Biochemist: The target is a DUF3006 domain-containing protein from Ellagibacter.

Target sequence: MDDAIYVIDRIEEGIAVLVRDSGEKMEVPLSGLPSGAHEGSCLRPCERGFALDEGEEATRKRRIERKLNALFVD

Starting antibody Fv: VH: QVQLVESGGGVVQPGRSLRLSCAASGFTSWFSVMHWVRQAPGKGLEWVAVIGSDGGFKYSVDSVKGRFTISRDNSKNTLFLQMNSLRAEDTAVYYCAKVNWRLMVSMGFDVWGQGTTVTVSS VL: QSVLTQPPSVSAAPGQKVTISCSGSSSNIGSFPVSWYQQLPGTAPKLLIYDNNKRSSGIPDRFSGSKSGTSTTLGITGLQTGDEADYYCGTIDKSLMTKVFGGGTKLTVL

Here is the predicted structure of the unmutated complex.
Amino acid sequence: MDDAIYVIDRIEEGIAVLVRDSGEKMEVPLSGLPSGAHEGSCLRPCERGFALDEGEEATRKRRIERKLNALFVD
Amino acid sequence: QVQLVESGGGVVQPGRSLRLSCAASGFTSWFSVMHWVRQAPGKGLEWVAVIGSDGGFKYSVDSVKGRFTISRDNSKNTLFLQMNSLRAEDTAVYYCAKVNWRLMVSMGFDVWGQGTTVTVSS
Amino acid sequence: QSVLTQPPSVSAAPGQKVTISCSGSSSNIGSFPVSWYQQLPGTAPKLLIYDNNKRSSGIPDRFSGSKSGTSTTLGITGLQTGDEADYYCGTIDKSLMTKVFGGGTKLTVL
């Protein structure tokens, strides 16, 4: 598997929609994802499915919120 | 599935205070950017305030600035709106909402609560 | 009085097409992505369209959005009686430094 990051875009009726920065999408049952997976979680492919990357999630959140905040103060 | 439930609305006299709560459920952790939006009776939607996922920034519309304070307690998955010095024009249904969060800036309110009603009258 | 102008009402028969306009300025629609919301009577708003033209999850393809310059349009084809609702456009306004909604359009299906 590629070492690329997927982000959970949304979860609907037990299905998670995963998106890469390229815009590539895939749908995965939520039951096949690690415990604690939620909207905005970053996932790395691994041998048995996906692993959470909480550090990458935090980094991406800070980046987007910095951009959002700049809309209100600049 | 993520759900938002507001509470704390009621009927109060002008000049009084209310604290609204928004409880989130359906996930194990709470990291979304959160908003309050209100709707006066028979009127349209009005954006009120935003708070960052860790509370690191807050912004509110000028008409409520200094009177309303948005806050959150991430350990309890709860969003708050402290409303002080209430006025008749603050009468509305108050919704909490979250934005669809991607790493690109995309501003859409994809989950809304059912709303809680605030009536300010003498 | 919103800085985003929508017609107060529109109507059409079942099966027909309707469009709802939303006019703004370079400080809002001209600079930021637009979203559209449906509010059925007595309910909370529901996201239909985000990023100008992308449908929210579960929204049928008979709903569409477009943006040109400082205006945006919601299109609804194959109208159904269940589409009778209030519709709002929304975006950011940089001059006001706030999020703004249009005044709303009531759709009646006759």

Structural biologist: Every structure and binding outcome here is computed, not measured.

Biochemist: Numbering each chain sequentially, with H: for heavy, L: for light and no prefix for the target, what does H:N100R do?

Structural biologist: H:N100, in CDR-H3, only grazes D9 and E39. The mutation is predicted to strengthen binding and gives us our working design. Arginine lies against D9 and R10, and its salt bridge to D9 probably outweighs the nearby positive charge of R10.

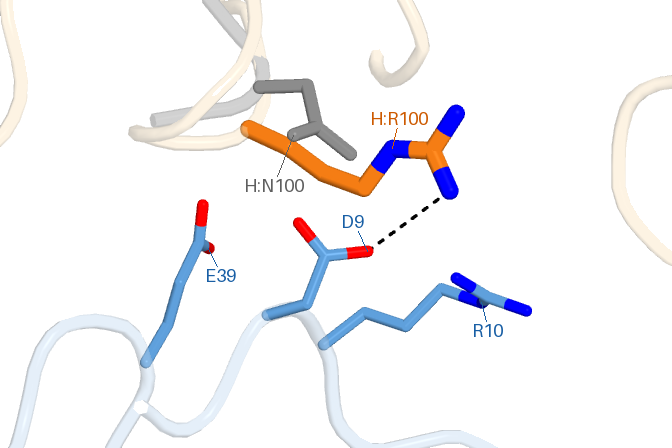
H:N100R beside D9, R10 and E39, with the old side chain gray, the new one orange and target residues blue. Dashes in these pictures mark polar contacts in a single prediction; the text counts only contacts that most of the models share.

Biochemist: What about H:V105Y, in the same loop?

Structural biologist: The valine rests on K67 and L68 in the target's helix. Tyrosine ranks about the same, so valine stays. The ring retains only the K67 contact, so its bulk seems to add nothing.

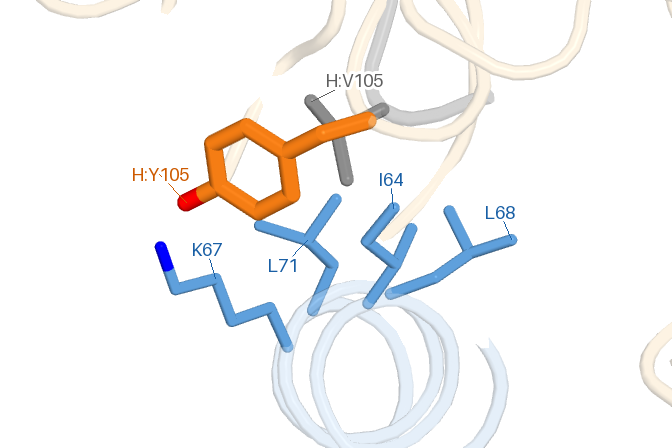
H:V105Y with I64, K67, L68 and L71.

Biochemist: And H:V33N, in CDR-H1?

Structural biologist: H:V33 sits against E65 and L68. The variant ranks far worse. It cannot be placed reliably on the target, but a polar amide may be a poor partner for L68.

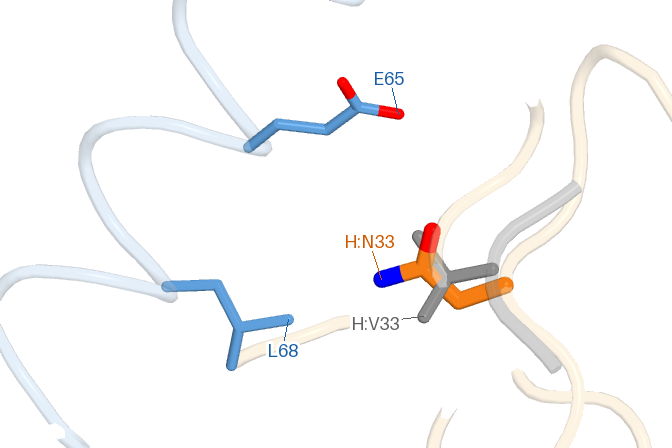
H:V33N with E65 and L68.

Biochemist: How does H:V33H compare?

Structural biologist: It replaces the same valine on E65 and L68, and is a poorer predicted binder than the working design. Histidine keeps both contacts and hydrogen-bonds to N69, but H:F57 leaves L68 and H:W101 loses its backbone hydrogen bond to E39. The larger ring may unsettle the surrounding fit.

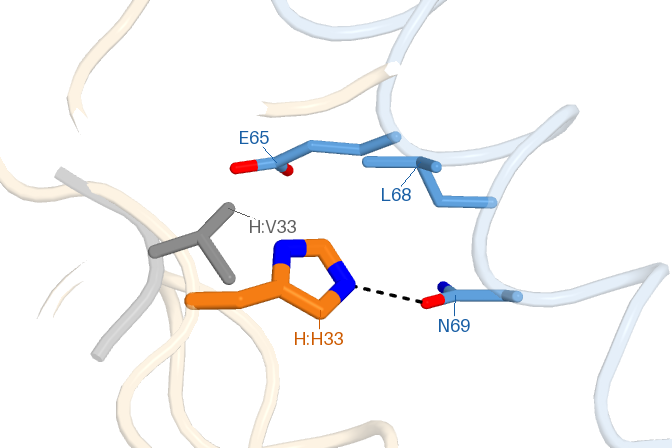
H:V33H with E65, L68 and N69.

Biochemist: What happens with H:S53T and H:Y59R together in CDR-H2?

Structural biologist: H:S53 hydrogen-bonds to E65 through its backbone and side chain, while H:Y59 lies against F72. The pair ranks worse. With no trustworthy model of the complex, I cannot blame either mutation.

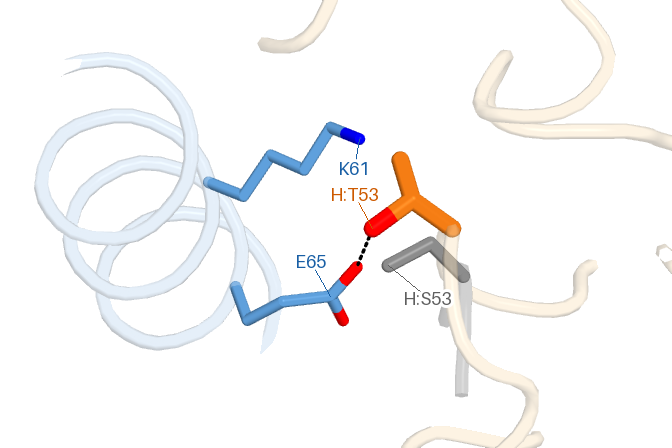
H:S53T with K61 and E65.

Biochemist: The next step combines H:V105L and L:T98A.

Structural biologist: H:V105 touches K67 and L68, and L:T98, in CDR-L3, just brushes F72. This variant is predicted to bind more tightly and becomes the working design. Leucine also reaches I64, while alanine remains marginal at F72. Fuller hydrophobic coverage of the helix is a plausible reason, although neither mutation is tested alone.

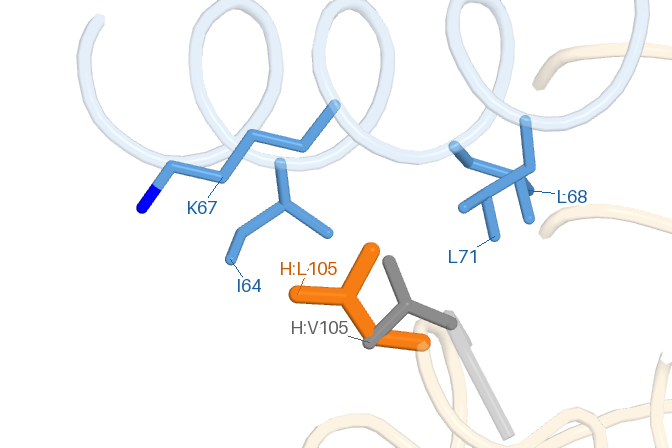
H:V105L with I64, K67, L68 and L71.

Biochemist: What about H:F31S with H:F57V?

Structural biologist: H:F31, in CDR-H1, contacts H38 and K61, and H:F57, in CDR-H2, covers L68 and N69. The result is a far poorer predicted binder. Serine only skims E39, valine keeps just L68, and H:V33 loses its hold on the helix. Removing both rings probably costs too much packing.

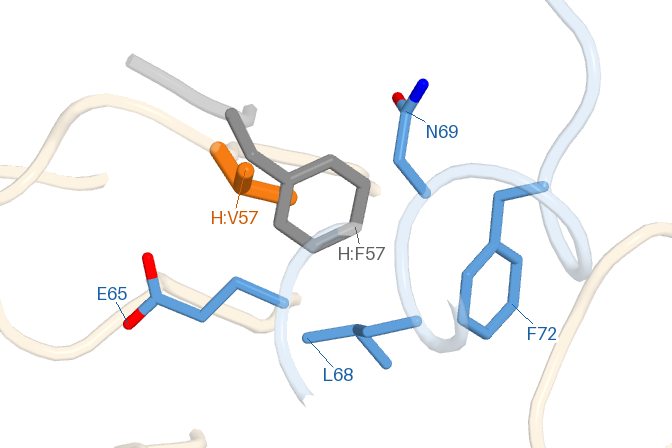
H:F57V with E65, L68, N69 and F72.

Biochemist: And H:F27Y with H:G52Y?

Structural biologist: H:F27, in CDR-H1, hardly reaches E39, and H:G52, in CDR-H2, hardly reaches E65. This step ranks far worse. Yet H:Y27 meets I11 and H38, and H:Y52 lies along E65, L68 and N69, hydrogen-bonding to the helix backbone. Crowding may be responsible, since H:V33 loses E65 and H:V50 loses F72.

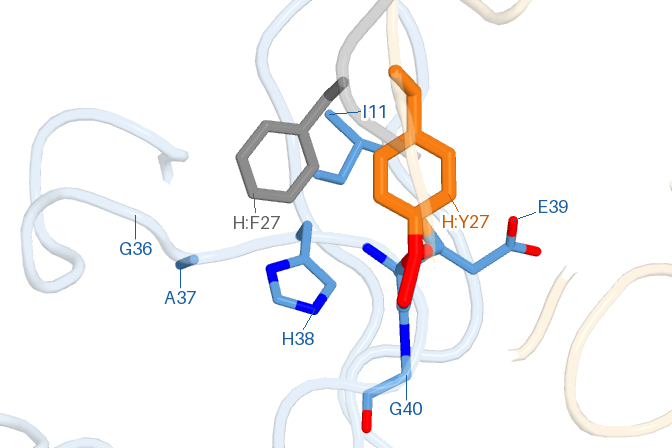
H:F27Y with I11, H38 and E39.

Biochemist: How do H:F57S and H:Y59K fare?

Structural biologist: H:F57 covers L68 and N69, and H:Y59 covers F72. Replacing both is predicted to weaken binding. Serine hydrogen-bonds to N69 and lysine reaches F72 and D74, but these polar side chains probably shield the hydrophobic helix face less well than rings do.

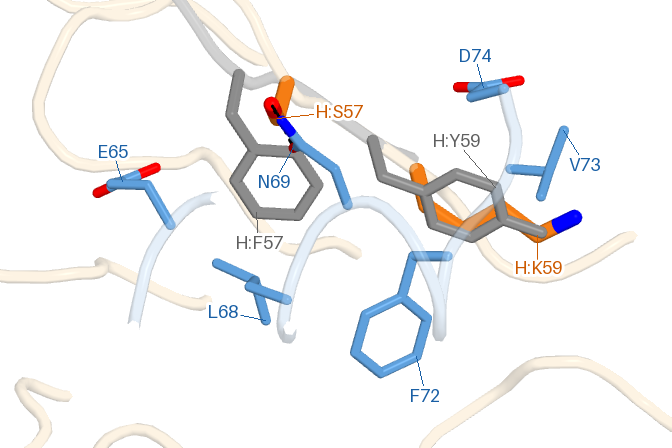
H:F57S and H:Y59K with L68, N69, F72 and D74.

Biochemist: What of H:F57P with H:R102S?

Structural biologist: H:F57 again starts on L68 and N69. H:R102, in CDR-H3, lies on D9 and V19 near the like-charged K25, with a backbone hydrogen bond to D9. The pair ranks worse. Serine still hydrogen-bonds to D9 but gives up V19, and proline merely grazes E65. Lost packing at either site could explain it.

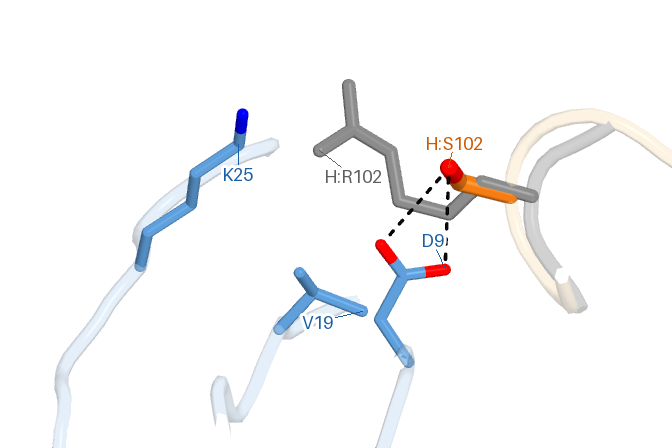
H:R102S with D9, V19 and K25.

Biochemist: And H:F31S with H:G52K?

Structural biologist: H:F31 rests on H38 and K61, while H:G52 scarcely meets E65. This variant is predicted to bind more weakly. Lysine forms a salt bridge with E65, but serine keeps only a faint touch on K61, and H:F57 slips off L68. The new charge pair apparently cannot repay those losses.

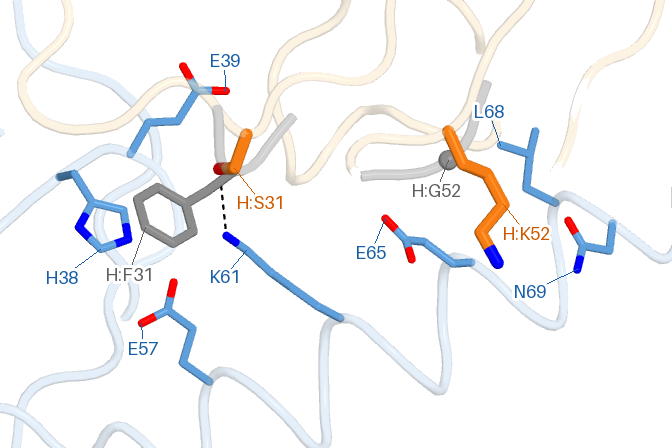
H:F31S and H:G52K with H38, K61, E65 and L68.

Biochemist: Back in CDR-H3, what do H:K98Y and H:W101F do?

Structural biologist: H:K98 forms a salt bridge with E39. H:W101 nestles among V7, G40, R60, K61 and I64, with its backbone hydrogen-bonded to E39. The combination ranks worse. Tyrosine hardly touches E39, phenylalanine keeps only G40, R60 and I64, and H:R100 switches its salt bridge from D9 to E39. One positive charge may now be left to serve both acids.

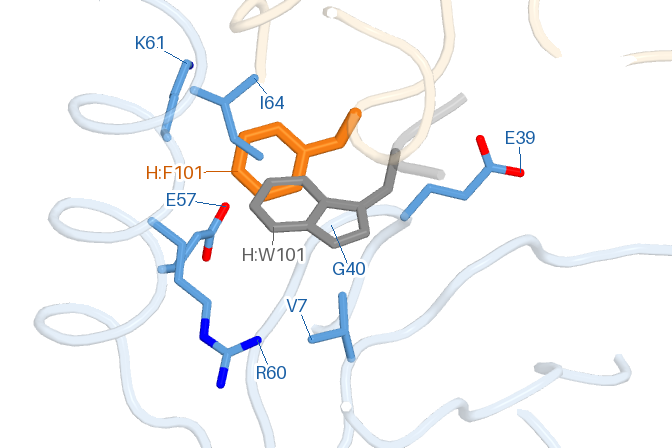
H:W101F with E39, G40, R60 and I64.

Biochemist: What does H:W101F do alone?

Structural biologist: The tryptophan starts in that same pocket. Predicted binding is essentially unchanged, so the working design stays. Phenylalanine preserves the pocket contacts and the backbone bond to E39, suggesting that a smaller ring suffices. That points to H:K98Y as the liability in the previous step.

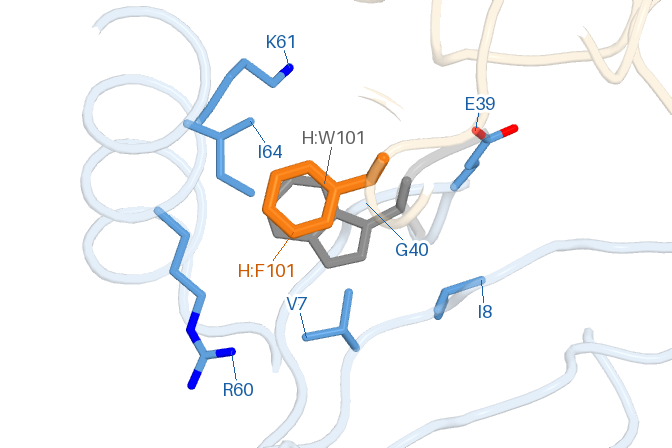
H:W101F with V7, E39, G40, R60, K61 and I64.

Biochemist: And H:S29F together with H:W101F?

Structural biologist: H:S29, in CDR-H1, has no consistent target contact in the working design, and H:W101 occupies its pocket. This is a far better predicted binder, and both mutations enter the working design. H:F101 keeps most of the pocket contacts, while H:F31 gains G40, H:R100 gains E39 and H:S53 hydrogen-bonds to K61. Since H:W101F alone is neutral, H:S29F makes the difference, at least in this pairing. H:F29 has no lasting target contact to explain that, though it might help shape its loop.

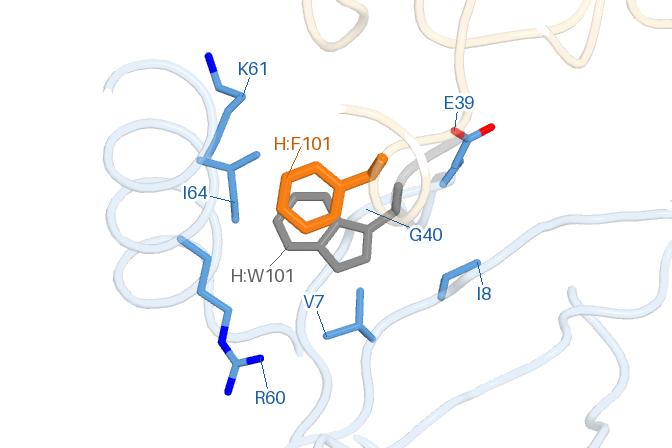
H:W101F with E39, G40, R60, K61 and I64.

Biochemist: How does H:F31S fare by itself?

Structural biologist: H:F31 now spans H38, E39, G40, E57 and K61. The mutation is predicted to weaken binding. Serine only brushes H38, E39 and K61, and the H:S53 bond to K61 disappears. Serine is probably too small to bridge the target's loop and helix.

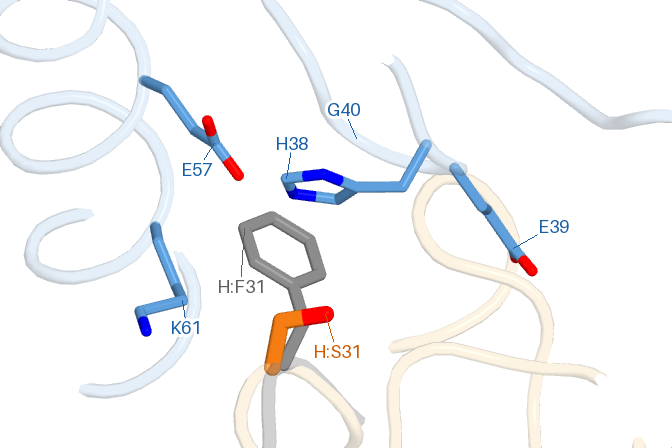
H:F31S with H38, E39, G40, E57 and K61.

Biochemist: And H:F31S with H:V99Q?

Structural biologist: H:F31 covers that same patch, while H:V99, in CDR-H3, lightly touches E39. The pair ranks far worse, and no dependable bound arrangement emerges. The drop exceeds that for H:F31S alone, so glutamine seems to add harm, perhaps by disturbing the base of its loop.

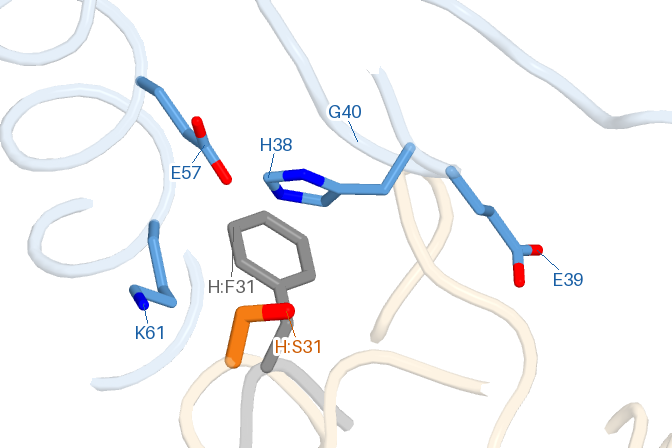
H:F31S with H38, E39, G40, E57 and K61.

Biochemist: What about H:V33L?

Structural biologist: H:V33 still sits on E65 and L68. Leucine is a poorer predicted binder. It touches only E65, and H:M104 also loses L68. Taken with asparagine and histidine, this suggests that the site needs valine's compact shape as well as its hydrophobicity.

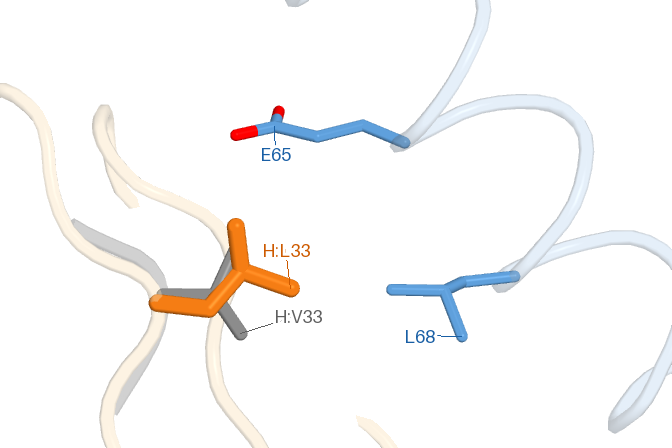
H:V33L with E65 and L68.

Biochemist: Which design ranks best overall?

Structural biologist: The one carrying H:S29F, H:N100R, H:W101F, H:V105L and L:T98A. It is a far better predicted binder than the start, with a confidently modelled interface.

Its sequence: VH: QVQLVESGGGVVQPGRSLRLSCAASGFTFWFSVMHWVRQAPGKGLEWVAVIGSDGGFKYSVDSVKGRFTISRDNSKNTLFLQMNSLRAEDTAVYYCAKVRFRLMLSMGFDVWGQGTTVTVSS VL: QSVLTQPPSVSAAPGQKVTISCSGSSSNIGSFPVSWYQQLPGTAPKLLIYDNNKRSSGIPDRFSGSKSGTSTTLGITGLQTGDEADYYCGTIDKSLMAKVFGGGTKLTVL

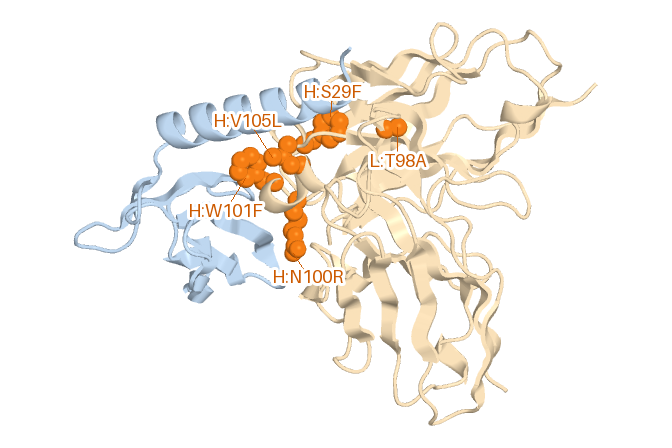
The final complex, with the target pale blue, the binder pale orange and side chains that differ from the start as orange spheres.

Biochemist: So what does this target want from a binder?

Structural biologist: The predictions favor hydrophobic cover along I64, L68, L71 and F72. That means a compact H:V33, aromatic H:F57 and H:Y59, and an aliphatic side chain such as H:L105, supported by H:W47, H:V50, H:M107 and L:F32. Around G40 and K61 they favor rings at H:F31 and H:F101, with H:F29 apparently helping indirectly. The acidic D9 and E39 are matched by positive H:K98, H:R100 and H:R102, while the small H:S53 hydrogen-bonds to K61 and E65.

They disfavor removing the H:F31 ring, putting polar or larger residues at H:V33, and giving up the H:K98 charge. Replacing H:F57 or enlarging H:G52 also looks risky, though that evidence comes only from paired mutations. In these models, a new hydrogen bond or salt bridge seldom makes up for lost packing.